The target is endoribonuclease YbeY from Alphaproteobacteria, an enzyme involved in ribosomal RNA maturation. The site spans several strands, a helix and nearby loops, mixing nonpolar and charged side chains.

Target sequence: MNDVPSPDSIETLSRDPRWDADEEDWPSLAEKALSVVNAALKPERRGEIALLLDDDAALQALNAQWRGKDKPTNVLSFPAPPGPMLGDIAVSRDTLAREAAEQGKTFRDHALHMIVHGLLHLHGFDHETDDEAGAMEALETQILATLGVDDPYASEAAHAL

Starting design, a 63-residue helical minibinder: VKLTEEDLKGLRGHAYVSALVKIRKETGDRLSPEEFERKVNERAAEYFEEYKAALEADRERRR

Predicted starting complex, target first:
């Protein structure tokens, strides 16, 4: 059998040199994250993903212009209509670094968590209710464990309700 | 089927980010910032119309 199945892929673009100066190979890490998400979800729909590694100014502009919110955000997801693309994810270097420091996490682990979080959103997972958030967080923890990332919610055991 | 305002904002965001990544890949750093942004916006407008039609067709099939 020489046929290649319809591939999914993640195209990573950095617009902030701090992502490039990182010791991590973010395009390769993003591809690994996609592979683990696909193995866990086994989704019927797959597609191409654009991942934008950027800064706070870029994400604030995207959020205000295309989502109607004017506050800082760490991750934005833009689901695609049915077709060859699944959608797009944008992440902020500044916000992720600040959050990682505040939470006692490495930047690598926190950024991987946010990329996985964005991937789940592209597959329609949501956290509008407590039940949805619990299900999504459990799935994130499972996927991240496979990527070698400790439970991101363990240090937040004081989940105040 | 009429798309909501939130649908349209989402499609425009998708179109813009997709165009941004595509144009950077096609042109590298060869364009001035102004010419790059103009090409991104032109491509995004084309993508938006394509994506809008695809979403409308999908929602018609689901009726």
């Amino acid at each position: 059998m020489n046929d290649v199945p319809s591939p999914d892929s993640i195209e990573t673009l950095s617009r902030d040199p701090r992502w490039d100066a990182d010791e991590e190979d973010w395009p390769s890490l993003a591809e690994k994250a996609l592979s683990v998400v696909n193995a866990a979800l086994k989704p019927e729909r797959r597609g191409e993903i654009a991942l934008l590694l950027d800064d706070d100014a870029a994400l604030q502009a995207l959020n205000a212009q295309w989502r109607g919110k004017d506050k800082p955000t760490n991750v934005l997801s833009f689901p695609a209509p049915p077709g060859p693309m699944l959608g797009d994810i944008a992440v902020s270097r500044d916000t992720l670094a600040r959050e990682a420091a505040e939470q006692g996490k490495t930047f690598r682990d926190h950024a991987l968590h946010m990329i996985v979080h964005g991937l789940l959103h592209l597959h329609g997972f949501d956290h509008e209710t407590d039940d949805e958030a619990g299900a999504m967080e459990a799935l994130e923890t499972q996927i991240l464990a496979t990527l070698g990332v400790d439970d991101p919610y363990a240090s937040e055991a004081a989940h105040a309700l | 089927v009429k798309l909501t305002e939130e649908d349209l904002k989402g499609l425009r965001g998708h179109a813009y980010v997709s165009a941004l990544v595509k144009i950077r890949k096609e042109t590298g750093d060869r364009l001035s910032p102004e010419e790059f942004e103009r090409k991104v916006n032109e491509r995004a407008a084309e993508y938006f119309e394509e994506y809008k039609a695809a979403l409308e067709a999908d929602r018609e099939r689901r009726r």

All structures here are computed, and the effect of each replacement is inferred from those predictions rather than measured. Each mutant is built on the incumbent, the best design so far, and compared with it. Replacements are always in the binder.

## Mutant 1

Q: If the starting design acquires K9M, R12A and V21N, which way does binding move?

A: Downward, by prediction. Binder Met9 gains packing against target Trp66 and Arg67, while Ala12 only grazes Trp66. Binder Asn21 keeps valine's contacts with target Leu13 and Ala50 but loses Glu11. A polar amide may suit that largely nonpolar patch poorly, though no replacement is isolated here.

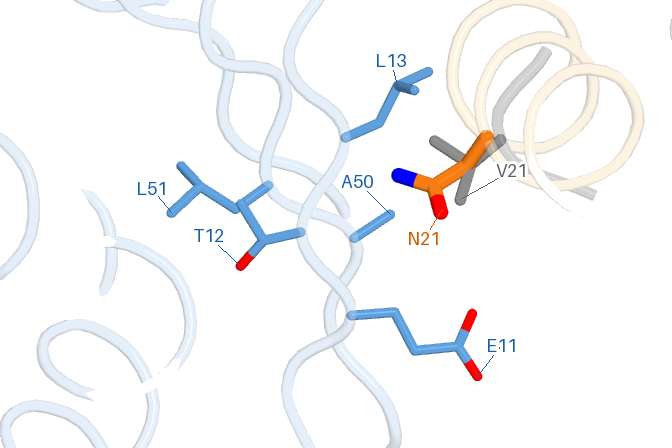
V21N near target Glu11, Leu13 and Ala50, with the old side chain gray, the new one orange and target residues blue. These views use one predicted model apiece and draw its polar contacts as dashes; the text follows the consensus of the predictions, so the two can differ.

## Mutant 2

Q: Do L20F, K25A and L55A make the binder stick better?

A: No, predicted binding is far worse. In the incumbent, Leu20 meets target Arg15 and Leu52, Lys25 pairs with target Glu11, and Leu55 touches target Pro81. Alanine cannot form that salt bridge, but the mutant cannot be placed reliably, so its contacts are unknown.

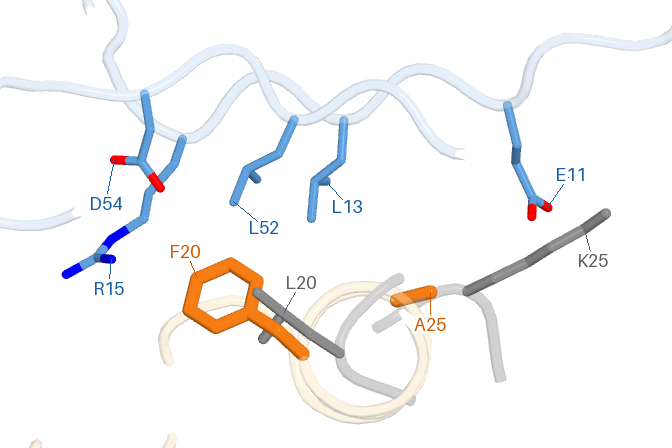
L20F and K25A with target Glu11, Arg15 and Leu52.

## Mutant 3

Q: In which direction does H14K push binding?

A: Downward, as modelled. Binder His14 sits against target Ala80 and Met85 and hydrogen-bonds to Asp88. Lysine forms a salt bridge with Asp88 and reaches target Phe78, Pro79 and Gly87, but leaves Met85. The ring's fit may matter more than charge pairing.

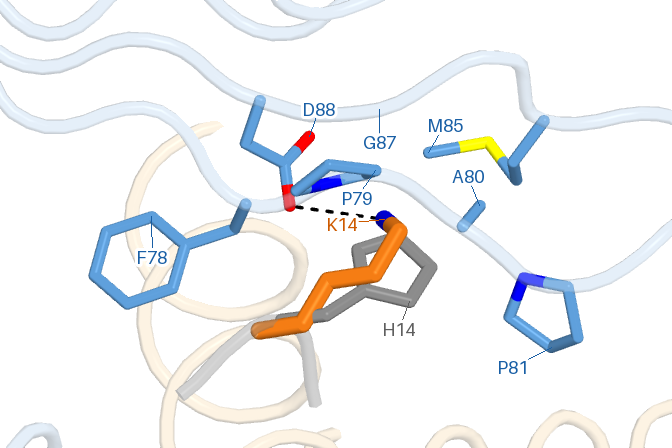
H14K among target Phe78, Ala80, Met85 and Asp88.

## Mutant 4

Q: Is binding enhanced by R12G?

A: Yes, predicted binding is enhanced, and R12G is carried forward. Binder Arg12 lies against target Trp66, whereas glycine hardly reaches it. That reduced contact does not explain the gain.

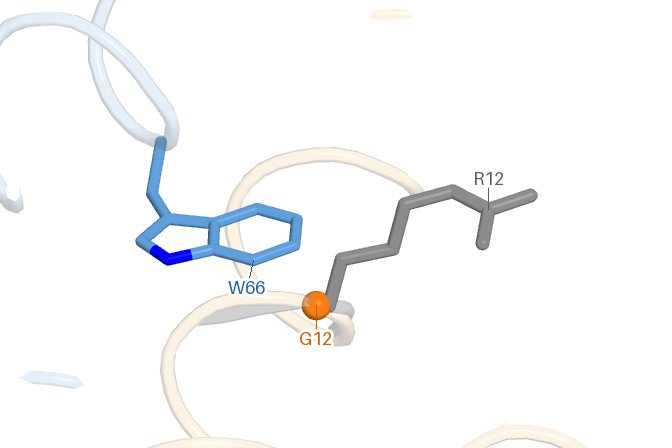
R12G beside target Trp66.

## Mutant 5

Q: If the incumbent acquires L20F alone, where does binding go?

A: Sharply downward, by prediction. Phenylalanine meets target Arg15 and Leu52 just as leucine does, while binder Lys9 loses target Trp66. The larger, rigid ring may displace the helix. This replacement could also account for much of the second mutant's decline.

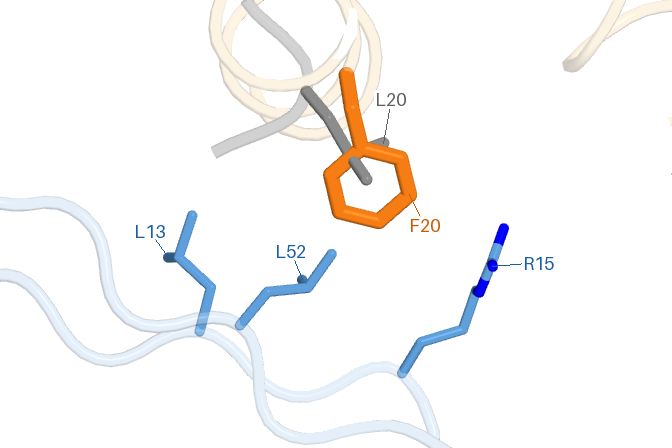
L20F with target Leu13, Arg15 and Leu52.

## Mutant 6

Q: Do K9R, G12I and S18K tighten the binder's hold?

A: No, computed binding is much worse. Binder Arg9 still meets target Trp66, but Ile12 finds no lasting partner. Binder position 18 keeps target Met85 yet loses its backbone hydrogen bond to Asp88, and binder Ala54 leaves target Pro81. Lysine may crowd the space serine occupies, but the three effects cannot be separated.

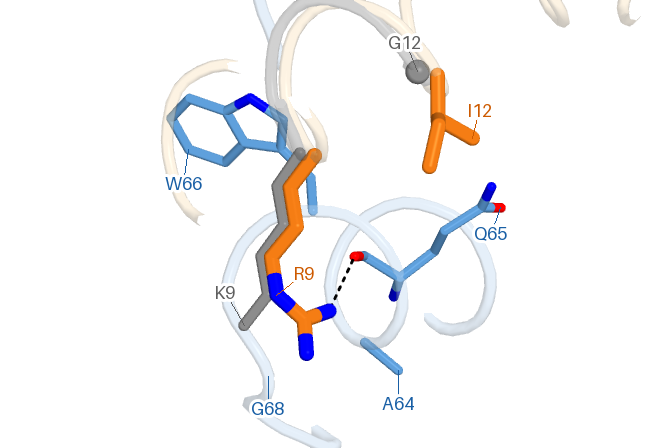
K9R and G12I near target Gln65 and Trp66.

## Mutant 7

Q: Which way does Y51F push binding?

A: Upward in the prediction, so Y51F joins the incumbent. Binder Phe51 keeps target Pro81 and adds Met85. Elsewhere, binder Tyr47 reaches target Met85, His14 meets target Gly87, and Ser18 gains a hydrogen bond to target Asp88. Removing the hydroxyl plausibly lets the ring settle against this nonpolar stretch of loop.

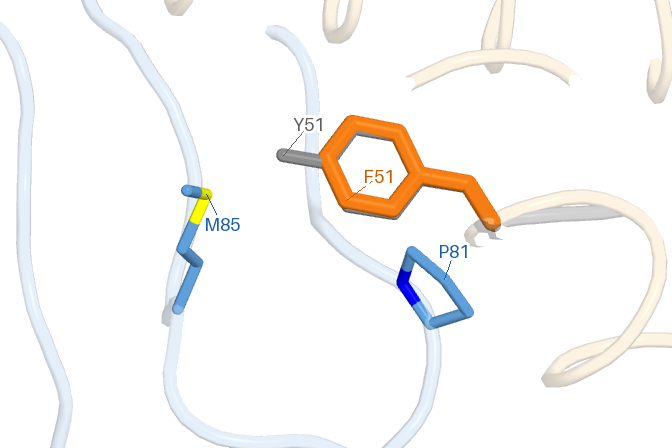
Y51F beside target Pro81 and Met85.

## Mutant 8

Q: Does D29N enhance binding?

A: No, predicted binding is essentially unaltered, and the incumbent stays. Neither aspartate nor asparagine at this binder loop position holds a contact with the target, which may be why removing the charge matters little.

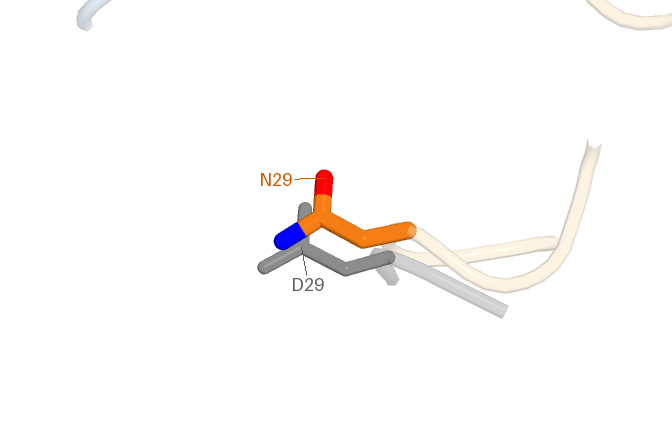
D29N, with no target residue near enough to draw.

## Mutant 9

Q: Suppose the incumbent acquires K9E, L11H and Y47F: how does binding move?

A: Steeply downward, as modelled. Binder His11 keeps leucine's contact with target Pro81, adds Ala80 and hydrogen-bonds to the Pro79 backbone. However, binder Glu9 leaves target Trp66, both Phe47 and Phe51 lose target Met85, Ala54 loses target Pro81, and Ser18 drops a hydrogen bond to target Asp88. Together, these losses seem to outweigh the new bond.

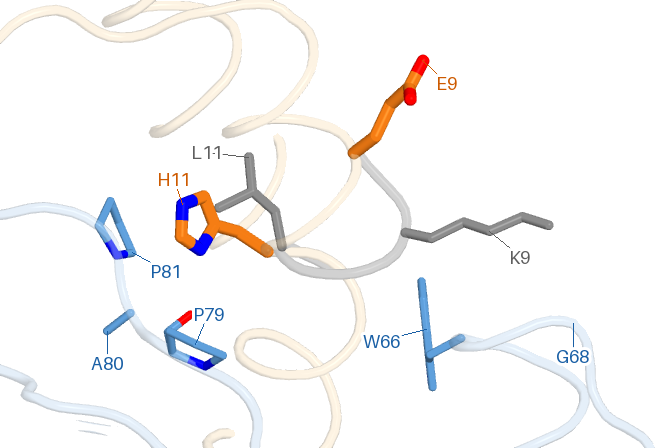
L11H and K9E with target Trp66, Pro79 and Pro81.

## Mutant 10

Q: Do I23L, D29N and E56R help the binder stick?

A: Yes, predicted binding improves, and all three are kept. They lie in the first helix, the loop and the second helix, and none steadily touches the target before or after. Binder Lys22 gains target Met85, while His14 loses target Gly87, Leu20 loses target Arg15, and Ser18 loses a hydrogen bond to target Asp88. These shifts do not explain the gain, and no single replacement can take credit.

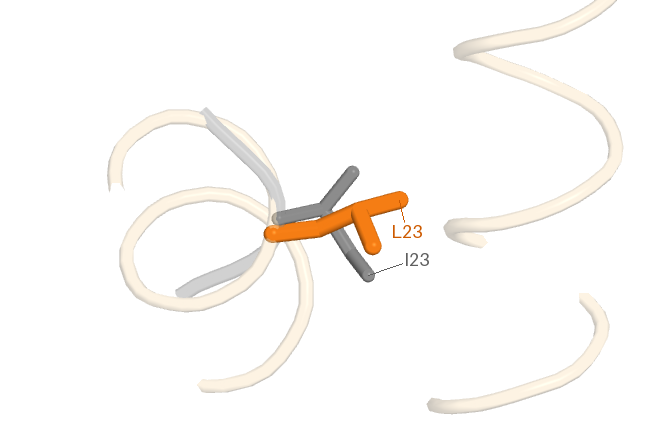
I23L, with no target residue within drawing range.

## Mutant 11

Q: In which direction does A54R move binding?

A: Nowhere much, by prediction, so alanine stays. Both side chains touch target Pro81 from the second helix, suggesting that arginine's extra length and charge find little use.

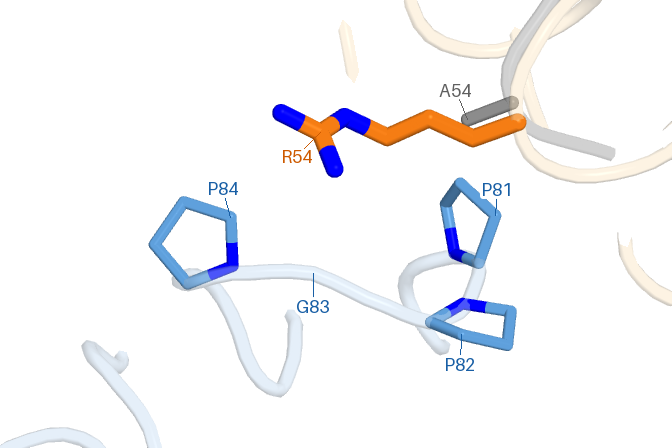
A54R along target Pro81, Pro82 and Pro84.

## Mutant 12

Q: Is binding enhanced by L55Y?

A: No, computed binding is diminished. Binder Leu55 only brushes target Pro81, and tyrosine rests against it more fully. The contacts leave this decline unexplained.

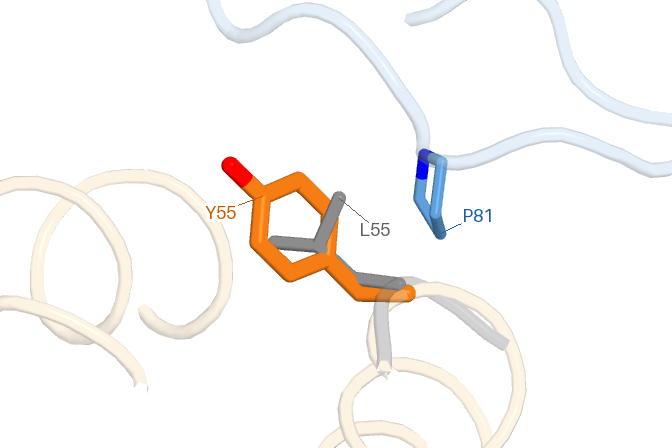
L55Y beside target Pro81.

## Mutant 13

Q: If the incumbent takes on H14P, which way does binding go?

A: Downward, the prediction says. Proline touches target Phe78, Pro79 and Ala80 but gives up Met85 and the hydrogen bond to Asp88. Despite some new contacts elsewhere, binder Lys9 loses target Trp66, and Lys25 loses its salt bridge to target Glu11. As with lysine, the missing histidine ring is a plausible cause.

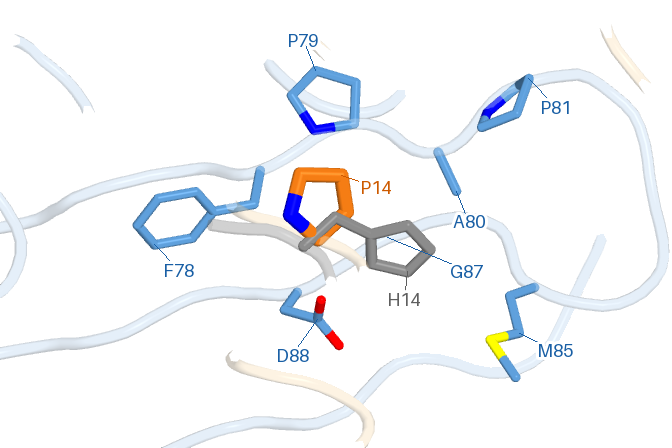
H14P among target Phe78, Pro79, Ala80 and Asp88.

## Mutant 14

Q: Does V17P make the binder stick better?

A: No, modelled binding is far worse. Binder Val17 nestles among target Leu62, Phe78 and Asp88, and proline retains only Asp88. Binder Tyr16 also loses target Leu62. Proline lacks the backbone hydrogen that helices rely on, so it may distort this helix as well as sacrifice nonpolar packing.

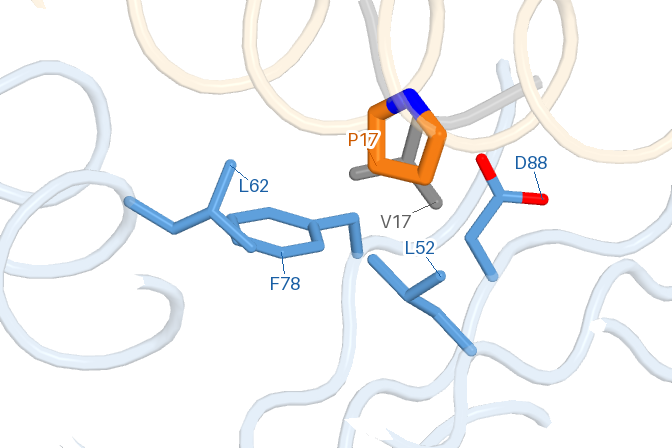
V17P with target Leu62, Phe78 and Asp88.

## Mutant 15

Q: Where do K9H, G12I and H14A push binding?

A: Far downward, as computed. Binder His9 and Ile12 both lean on target Trp66, and His9 adds target Arg67. Binder Ala14 meets only target Phe78, abandoning Ala80, Met85 and Asp88. Losing histidine probably contributes, given the earlier single replacements, though the other two changes may share the blame.

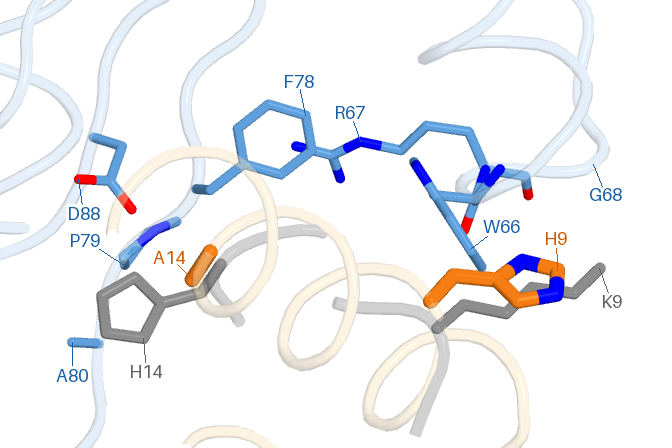
H14A and K9H near target Trp66, Arg67, Phe78 and Asp88.

## Mutant 16

Q: Is binding enhanced by K9E, Y16G and K22L together?

A: No, it is predicted to diminish. Binder Glu9 keeps target Trp66 and adds Arg67, but Gly16 loses the tyrosine's packing on target Leu62 and Trp66. Binder Leu22 touches target Glu11, giving up Met85 and a salt bridge with Glu48. Either the lost ring or the lost charge pair could matter.

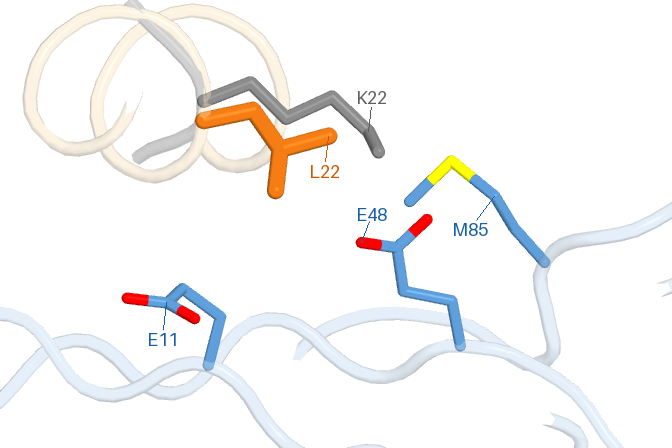
K22L with target Glu11, Glu48 and Met85.

## Mutant 17

Q: If the incumbent acquires R24L, how does binding shift?

A: Downward, by prediction. Leucine keeps target Leu13 and adds Arg15, and neighboring binder residues gain packing. However, binder Lys22 loses target Glu48 and Met85, and binder Phe51 also leaves Met85. The binder may be shifting toward one edge of the site at the expense of the other.

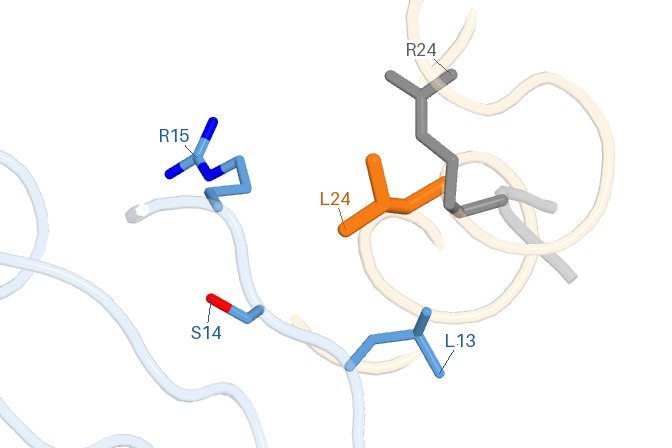
R24L beside target Leu13 and Arg15.

## The resulting design

The best design overall is mutant 10, carrying R12G, I23L, D29N, Y51F and E56R. Its predicted binding is far better than that of the start, and its interface is modelled with confidence.

Final sequence: VKLTEEDLKGLGGHAYVSALVKLRKETGNRLSPEEFERKVNERAAEYFEEFKAALRADRERRR

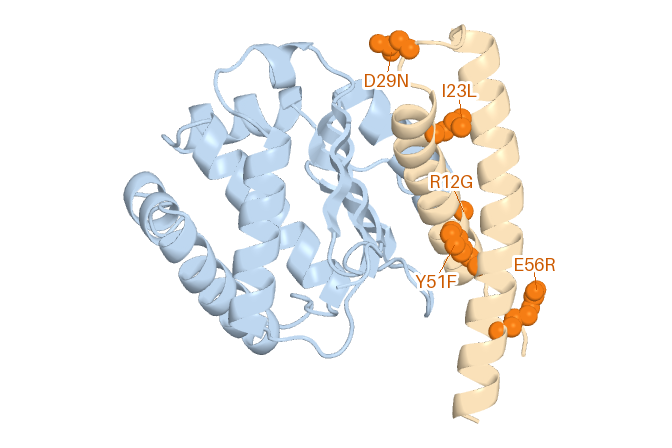
The final complex, with the target pale blue, the binder pale orange and side chains that differ from the start as orange spheres.

The predictions favor a first helix that carries most of the interface. At its center, binder His14 hydrogen-bonds to target Asp88, and compact, nonpolar Val17 fits against target Leu62 and Phe78. Leucine suits binder position 20 against target Leu52, and arginine suits position 24 beside target Leu13. With support only from combined replacements, they also favor the binder's aromatic Tyr16 against target Trp66, nonpolar Val21 against target Leu13 and Ala50, and positive Lys22 and Lys25 opposite target Glu48 and Glu11.

On the second helix, they favor a nonpolar ring, binder Phe51, against target Pro81 and Met85. They disfavor lysine or proline at binder position 14, proline at 17, phenylalanine at 20, leucine at 24 and tyrosine at 55. Extra contacts alone are a poor guide here, especially when they cost established ones around target Met85 and Asp88.